# Mutating an antibody Fv against a bacterial YbjN domain-containing protein

Target, a YbjN domain-containing protein: MDSVRAQFEQLIDGSASEHNWVREEGHLVVSLPQGRRQQVDVEYFDHDGLPMVRFHTRIGSTRQIRSERLVFALELNWTLPHGAMAVHAETLAIVETMALAGARPEKVASVVVFLAEMADRYEKSFFGQDDY

Starting Fv: VH: EVQLQESGPSLVKPSQTLSLTCSVTGDSVTSGEWSWIRKFPGNKLEYMGYIDDRDKITYHPSLKSRISITRDTSKNQYYLQLNSVTTEDTATYYCARGVLDYWGQGTSVTVSS VL: DIVLTQSPATLSVTPGDSVSLSCRASQSIWINLHWYQQKSHESPRLLIKYEILRASGIPSRFSGSGSGTDFTLSINSVETEDFGMYFCQQDYNEPFTFGGGTKLEIK

Co-folded model of the target and the binder:
């Protein structure tokens, strides 16, 4: 665990430097066009002895989303090249998991950027005119 | 499978109230969004409003003073009332669900003396 | 109100042609743009929701693209059953609005 995680943390540091992400404890801040920013959380867990990471980015509260857009989130999952939208603790988020062992910098960067871009895009769409 | 059917008068006199019913089968009016749309002569569509599963009701601002959308869960129906109609309310009226993925057949309403 | 401007107003084509229908929003509506087809004496039918997602039962010759303010419905190899009216609709901001429509007709 500690050795594999330490290697992965070095991979994340390198990716953050190369892509100009701001790295903070437990998350990455990804810069988007027009001065927009998105937080991508980094959560480690174990699956049957396999060290894993979960990248996830909050889209918004499920109490503030029109119900048909939650159905749309599930339908959208079918079309995504990465990740899936999921609900956790009344929060809609886009989530991707991967094993720490054998992780490649280009794959990690692809996932982090994709999650940030999609969360930003769907945060706007799901909360359009906000009457809540 | 989901089906929607509009019912109500085809002719209404000016200043009266237009009342329409949408009967729903294959789904519950207590879940999702239930809308009213109308199509004017000349192919202009107007989104009149909806009622959703959280009892949020939204109306087109130009209609807000005279429109009402309600539902009756025991009959699995929802309703449109449009008060003080004029000839400008002559249109085909549709009920529809969700992101308008199911529509009723439409009912033609003429407002005339 | 968000104005949706559809162009052209009429598009005359021969079956087998590929066409593009435009819908332009007066402000950004992100992906909250839906496309409908209405044939004579029929109710509207949802084709594409959220700019790109085909509704159930819609043939793959229909596709949507764009984002923000400029949206396109593409029909690859038009079939005779495709002639009729096409409307775009936004549900980003209330009041929800429709475009003025494009008539697709046989040349």
């Amino acid at each position: 665990m500690d050795s594999v995680r330490a290697q992965f943390e070095q991979l994340i540091d390198g990716s953050a430097s190369e892509h100009n992400w701001v790295r903070e404890e437990g998350h990455l801040v990804v810069s988007l066009p027009q001065g927009r920013r998105q937080q991508v959380d980094v959560e480690y867990f174990d699956h049957d002895g396999l060290p894993m990471v979960r990248f996830h980015t909050r889209i918004g509260s499920t109490r503030q989303i029109r119900s048909e857009r939650l159905v749309f989130a599930l339908e959208l999952n079918w079309t995504l090249p990465h990740g899936a939208m999921a609900v956790h603790a009344e929060t809609l988020a886009i989530v991707e998991t991967m094993a720490l062992a054998g992780a490649r910098p280009e794959k990690v960067a692809s996932v982090v950027v994709f999650l940030a871009e999609m969360a930003d895009r769907y945060e706007k769409s799901f909360f359009g005119q906000d009457d809540y | 499978e989901v089906q929607l059917q509009e019912s109500g008068p085809s002719l209404v006199k000016p200043s009266q109230t237009l009342s329409l019913t949408c009967s729903v089968t294959g789904d519950s009016v207590t879940s999702g969004e239930w809308s009213w749309i109308r199509k004017f002569p000349g192919n202009k569509l107007e989104y009149m409003g909806y009622i959703d599963d959280r009892d949020k009701i939204t109306y087109h601002p130009s209609l807000k003073s005279r429109i009402s959308i309600t539902r009756d869960t025991s009959k699995n129906q929802y309703y449109l009332q449009l008060n003080s109609v004029t000839t400008e309310d002559t249109a085909t009226y549709y009920c529809a669900r969700g992101v308008l993925d199911y529509w009723g057949q439409g009912t033609s309403v003429t407002v005339s003396s | 109100d968000i104005v949706l401007t559809q162009s052209p107003a009429t598009l005359s084509v021969t079956p087998g042609d590929s066409v593009s229908l435009s819908c332009r929003a007066s402000q950004s509506i992100w992906i909250n743009l839906h496309w409908y087809q209405q044939k004579s004496h029929e109710s509207p039918r949802l084709l594409i929701k959220y700019e790109i997602l085909r509704a159930s039962g819609i043939p793959s010759r229909f596709s949507g693209s764009g984002s923000g303010t400029d949206f396109t419905l593409s029909i690859n190899s038009v079939e005779t059953e495709d002639f009729g009216m096409y409307f775009c609709q936004q549900d980003y901001n209330e009041p929800f609005t429709f475009g003025g429509g494009t008539k697709l007709e046989i040349k």

The site comprised a helical surface bearing E68, R69, F72, E75 and S125, flanked by loops bearing R66 and Q129. Binder residues are labelled heavy or light and numbered sequentially along each chain; unlabelled residues are the target's. All structures and binding changes were computed, not measured in the laboratory.

Each candidate was built from and compared with the current lead, initially the starting Fv.

## Light Y50F/E94V

With light Y50F/E94V, the binder may well bind less avidly, the prediction suggested. Light Y50 had hydrogen-bonded to E68 and packed against F72, while light E94 had rested on Q129, near the like-charged D131. Phenylalanine lacks the hydrogen-bonding hydroxyl, but no reliable pose emerged, and neither mutation could be singled out.

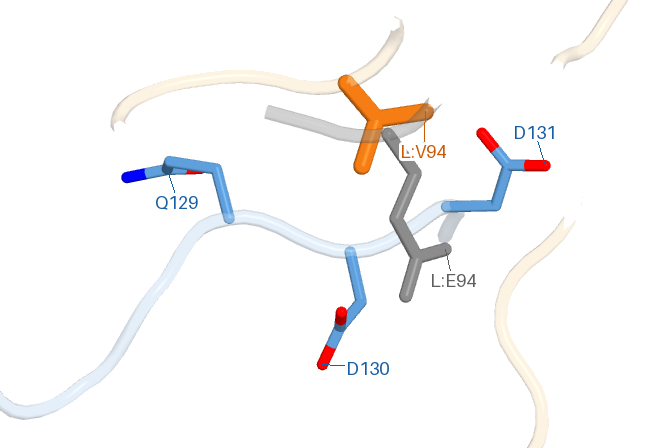
Light E94V beside Q129, D130 and D131, with the old side chain gray, the new one orange and target residues blue. Dashes in these pictures mark polar contacts in a single prediction; the text counts only contacts that most of the models share.

## Light Y50D

With light Y50D, predicted affinity fell sharply. The candidate could not be placed with confidence, but aspartate presumably both forfeited the ring's contact with F72 and brought negative charge toward E68.

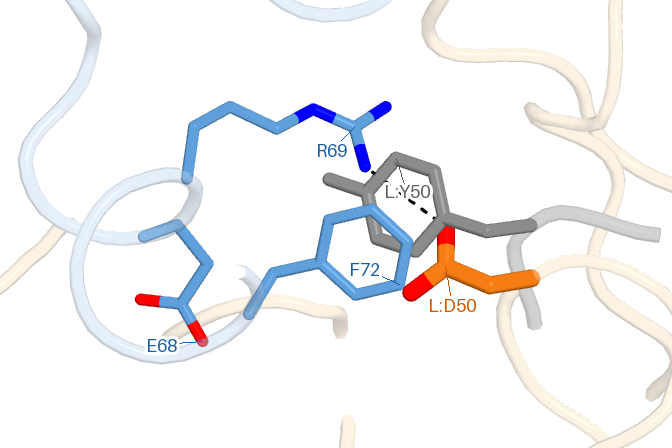
Light Y50D with E68, R69 and F72.

## Light Y50R/Y92S

In the light Y50R/Y92S variant, the modelled interaction was weakened. Arginine might have complemented E68, but the pair removed the rings lying against F72 and, at light 92, G128. The pose was too uncertain to show which loss mattered.

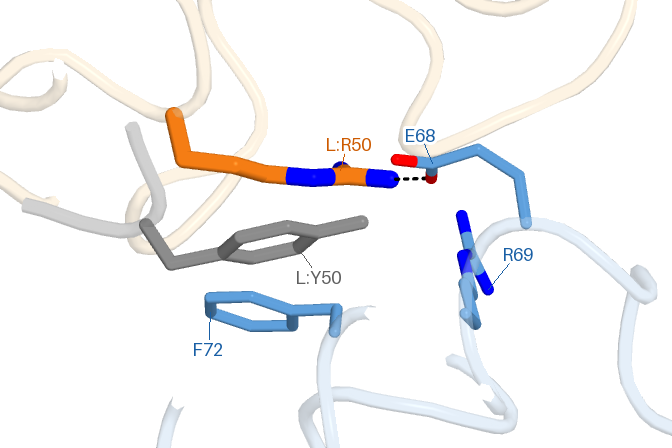
Light Y50R with E68, R69 and F72.

## Heavy E33A/light Y50L

In silico, heavy E33A/light Y50L lowered affinity greatly. Heavy E33 had formed a salt bridge with R66, which alanine cannot do, and leucine offers neither tyrosine's flat ring nor its hydroxyl. Either change could have contributed; no dependable complex was obtained.

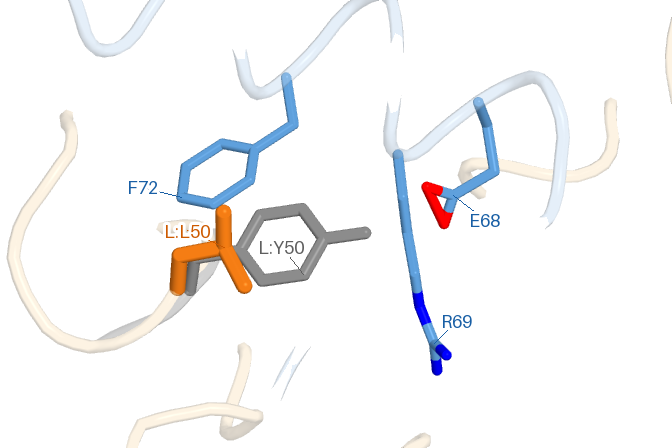
Light Y50L, laid onto the earlier design's pose, with E68, R69 and F72.

## Light W30L

With light W30L, the binder was expected to bind less avidly. Tryptophan had lain against K124. Aromatic faces suit lysine's long chain and charged tip, so leucine may have been a poorer partner, although its placement remained unresolved.

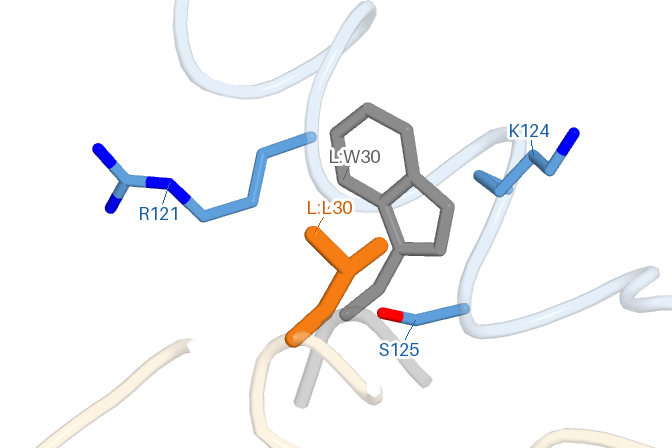
Light W30L with R121, K124 and S125.

## Heavy G32R/light W30Y

With heavy G32R/light W30Y, predicted affinity rose, and this candidate became the current lead. Heavy G32 had made no lasting contact, whereas arginine formed a salt bridge with E68. Light Y30 kept an aromatic face against K124. The new charge pair was a plausible cause, but neither mutation was tested alone.

In this lead, heavy D52, R54 and K56 all contacted Y132, and light Y50 met F72 without its earlier bond to E68.

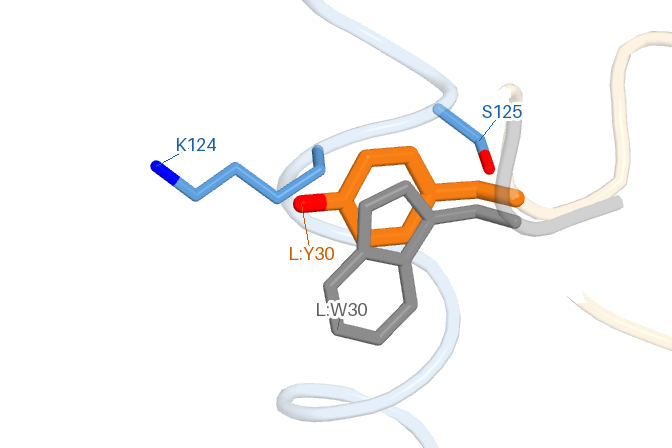
Light W30Y with K124 and S125.

## Heavy R54P/light D91E

In the heavy R54P/light D91E variant, the computed interaction was greatly weakened. Heavy R54 had hydrogen-bonded to the backbone of T62 and I65 and leaned on Y132; proline did neither. Light E91 retained aspartate's salt bridge with R66 and backbone bond to R69. The pose shifted, and neighbouring heavy residues lost hold of S67 and Y132, suggesting that the arginine had helped anchor its loop.

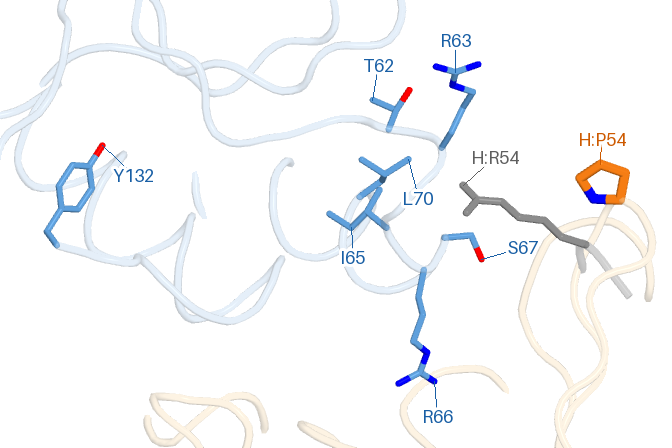
Heavy R54P with target residues including T62, I65, S67 and Y132.

## Heavy V99S/D101S

In silico, heavy V99S/D101S left affinity about the same, and the mutations were not kept. Valine had packed against E68, which serine only grazed, and heavy 101 had no persistent contact in either form. The valine's packing apparently contributed little.

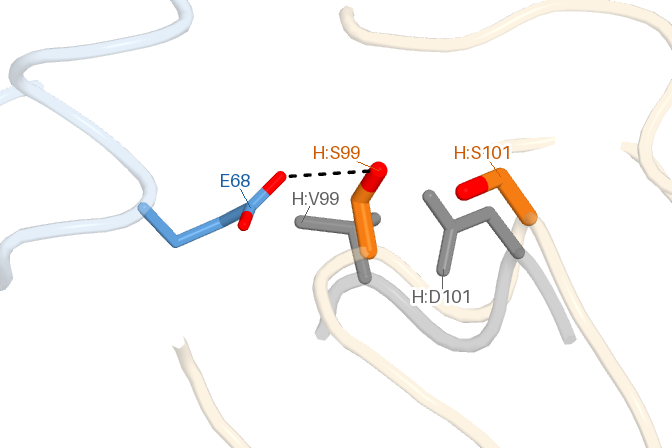
Heavy V99S/D101S with E68.

## Heavy V99D/light Y50F

With heavy V99D/light Y50F, the model indicated that the binder may well bind less avidly. Heavy D99 reached F72 but placed a negative charge near E68. Light F50 still met F72 and added F126, while the heavy chain lost contacts with Y132. Repulsion was a reasonable explanation, although the missing hydroxyl could also have mattered.

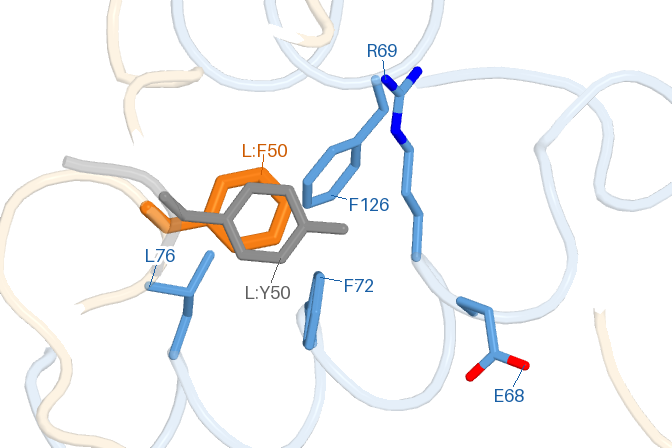
Light Y50F with target residues including E68, F72 and F126.

## Heavy R54A/light E94H

With heavy R54A/light E94H, predicted affinity fell. Histidine kept contact with D130 and removed the like-charge pairing there. Alanine, however, gave up the arginine's bonds to the T62 and I65 backbone, and heavy D52 lost its bond to Y132. These losses probably outweighed any electrostatic relief.

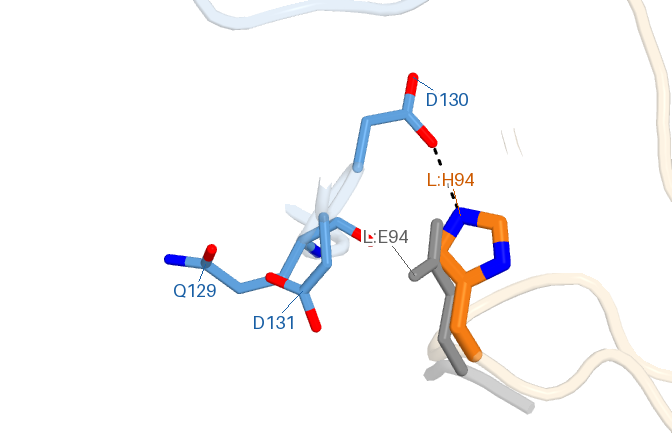
Light E94H with Q129, D130 and D131.

## Light N93G

In the light N93G variant, the modelled interaction was greatly strengthened, making it the current lead. Asparagine had packed against Q129, whereas glycine scarcely brushed Q129 and D130. The gains appeared next door: light Y92 reached K124, and the backbone of light E94 hydrogen-bonded to D130. Glycine's small size and flexibility may have let the loop settle more closely against the target.

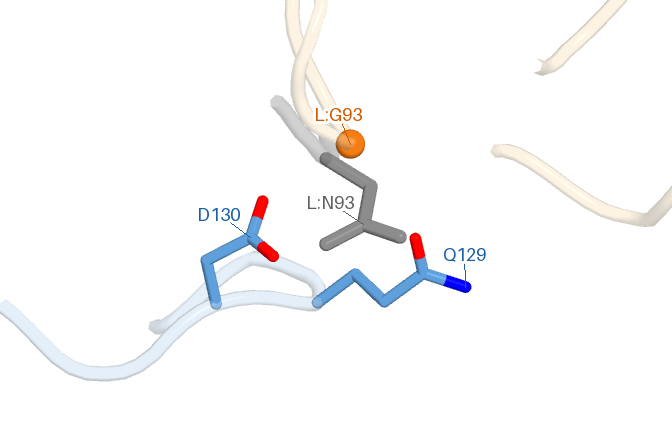
Light N93G with Q129 and D130.

## Heavy R54M/light F96Y

In silico, heavy R54M/light F96Y lowered affinity substantially. Light F96 had packed against R66, and tyrosine hydrogen-bonded to it instead. Methionine is long but lacks arginine's hydrogen-bond donors, and it made no stable contact. Neighbouring contacts with Y132 disappeared, as did the light E94 bond to D130. The result again pointed toward heavy R54, without isolating it.

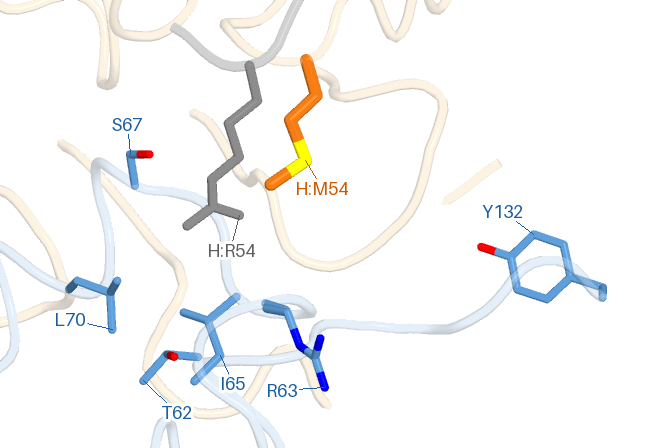
Heavy R54M with target residues including T62, I65 and Y132.

## Light Y50T/L53F

With light Y50T/L53F, the binder was expected to bind far less avidly. Both positions still touched F72, so the local contacts did not readily explain the drop. Moving the ring may have disturbed the wider fit, since light I31 lost its backbone bond to S125 and heavy D52 and R54 lost contact with Y132.

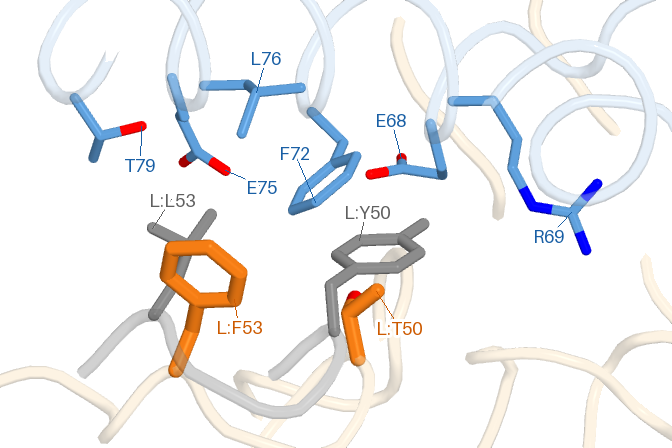
Light Y50T/L53F with target residues including F72, E75 and L76.

## Heavy E33D/D53E

With heavy E33D/D53E, predicted affinity fell steeply. Both mutations conserved charge, and the respective links to R66 and S67 survived. However, the shorter heavy D33 exchanged packing against E68 for an approach of like charges, and light E94 lost its bond to D130. Side-chain length apparently mattered as well as charge.

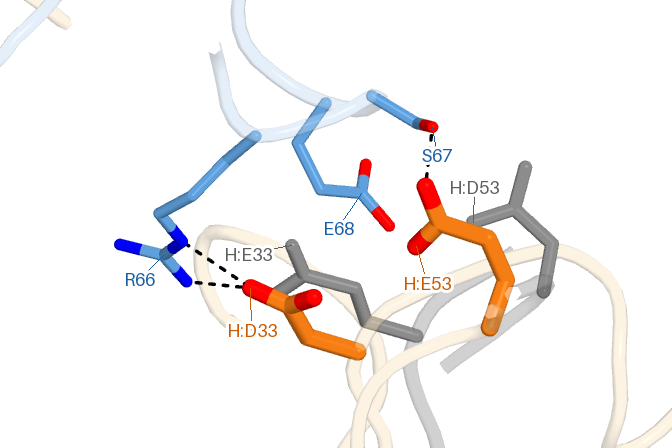
Heavy E33D/D53E with R66, S67 and E68.

## Heavy T58Y/light I31V

In the heavy T58Y/light I31V variant, the computed interaction was strengthened, and the candidate became the current lead. Heavy 58 made no sustained contact before or after. Light V31 gave up isoleucine's packing on S125 but kept the backbone bond to it and the contacts with F72 and Y122. Elsewhere, the heavy E33 backbone bonded to E68, and heavy Y50 met R66. The benefit seemed indirect and could not be assigned to either mutation.

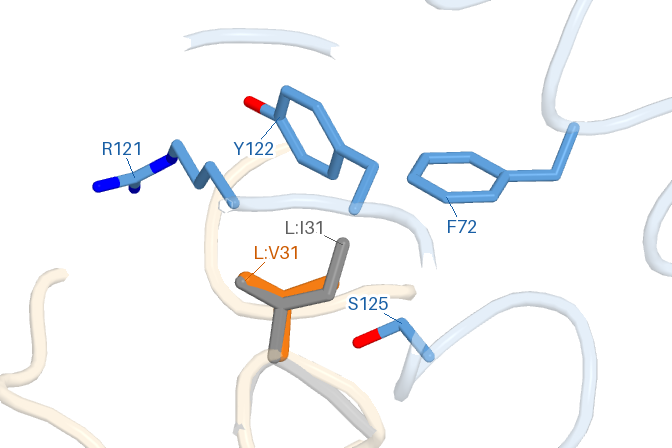
Light I31V with F72, R121, Y122 and S125.

## The resulting Fv and its site

The best design carried heavy G32R/T58Y and light W30Y/I31V/N93G. Its interface was modelled with confidence, and its predicted binding was far stronger than that of the starting Fv.

Final Fv: VH: EVQLQESGPSLVKPSQTLSLTCSVTGDSVTSREWSWIRKFPGNKLEYMGYIDDRDKIYYHPSLKSRISITRDTSKNQYYLQLNSVTTEDTATYYCARGVLDYWGQGTSVTVSS VL: DIVLTQSPATLSVTPGDSVSLSCRASQSIYVNLHWYQQKSHESPRLLIKYEILRASGIPSRFSGSGSGTDFTLSINSVETEDFGMYFCQQDYGEPFTFGGGTKLEIK

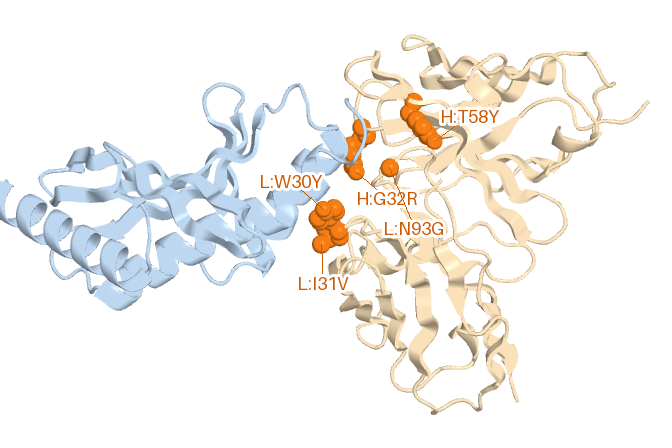
The final complex, with the target pale blue, the binder pale orange and side chains that differ from the start as orange spheres.

The predictions favored complementary charges around R66 and E68: glutamate at heavy 33 and aspartate at light 91 for R66, and arginine at heavy 32 for E68. Arginine at heavy 54 supplied hydrogen bonds to the T62 and I65 backbone and contact with Y132.

On the light chain, they favored tyrosine at 50 and leucine at 53 against F72, a compact hydrophobic residue at 31, and an aromatic ring at 30 against K124. Glycine at light 93, beside Q129 and D130, gave the clearest gain from a lone mutation.

The predictions argued against replacing light Y50 or heavy R54, bringing more negative charge toward E68, and assuming that aspartate and glutamate were interchangeable, although most of this evidence came from paired mutations.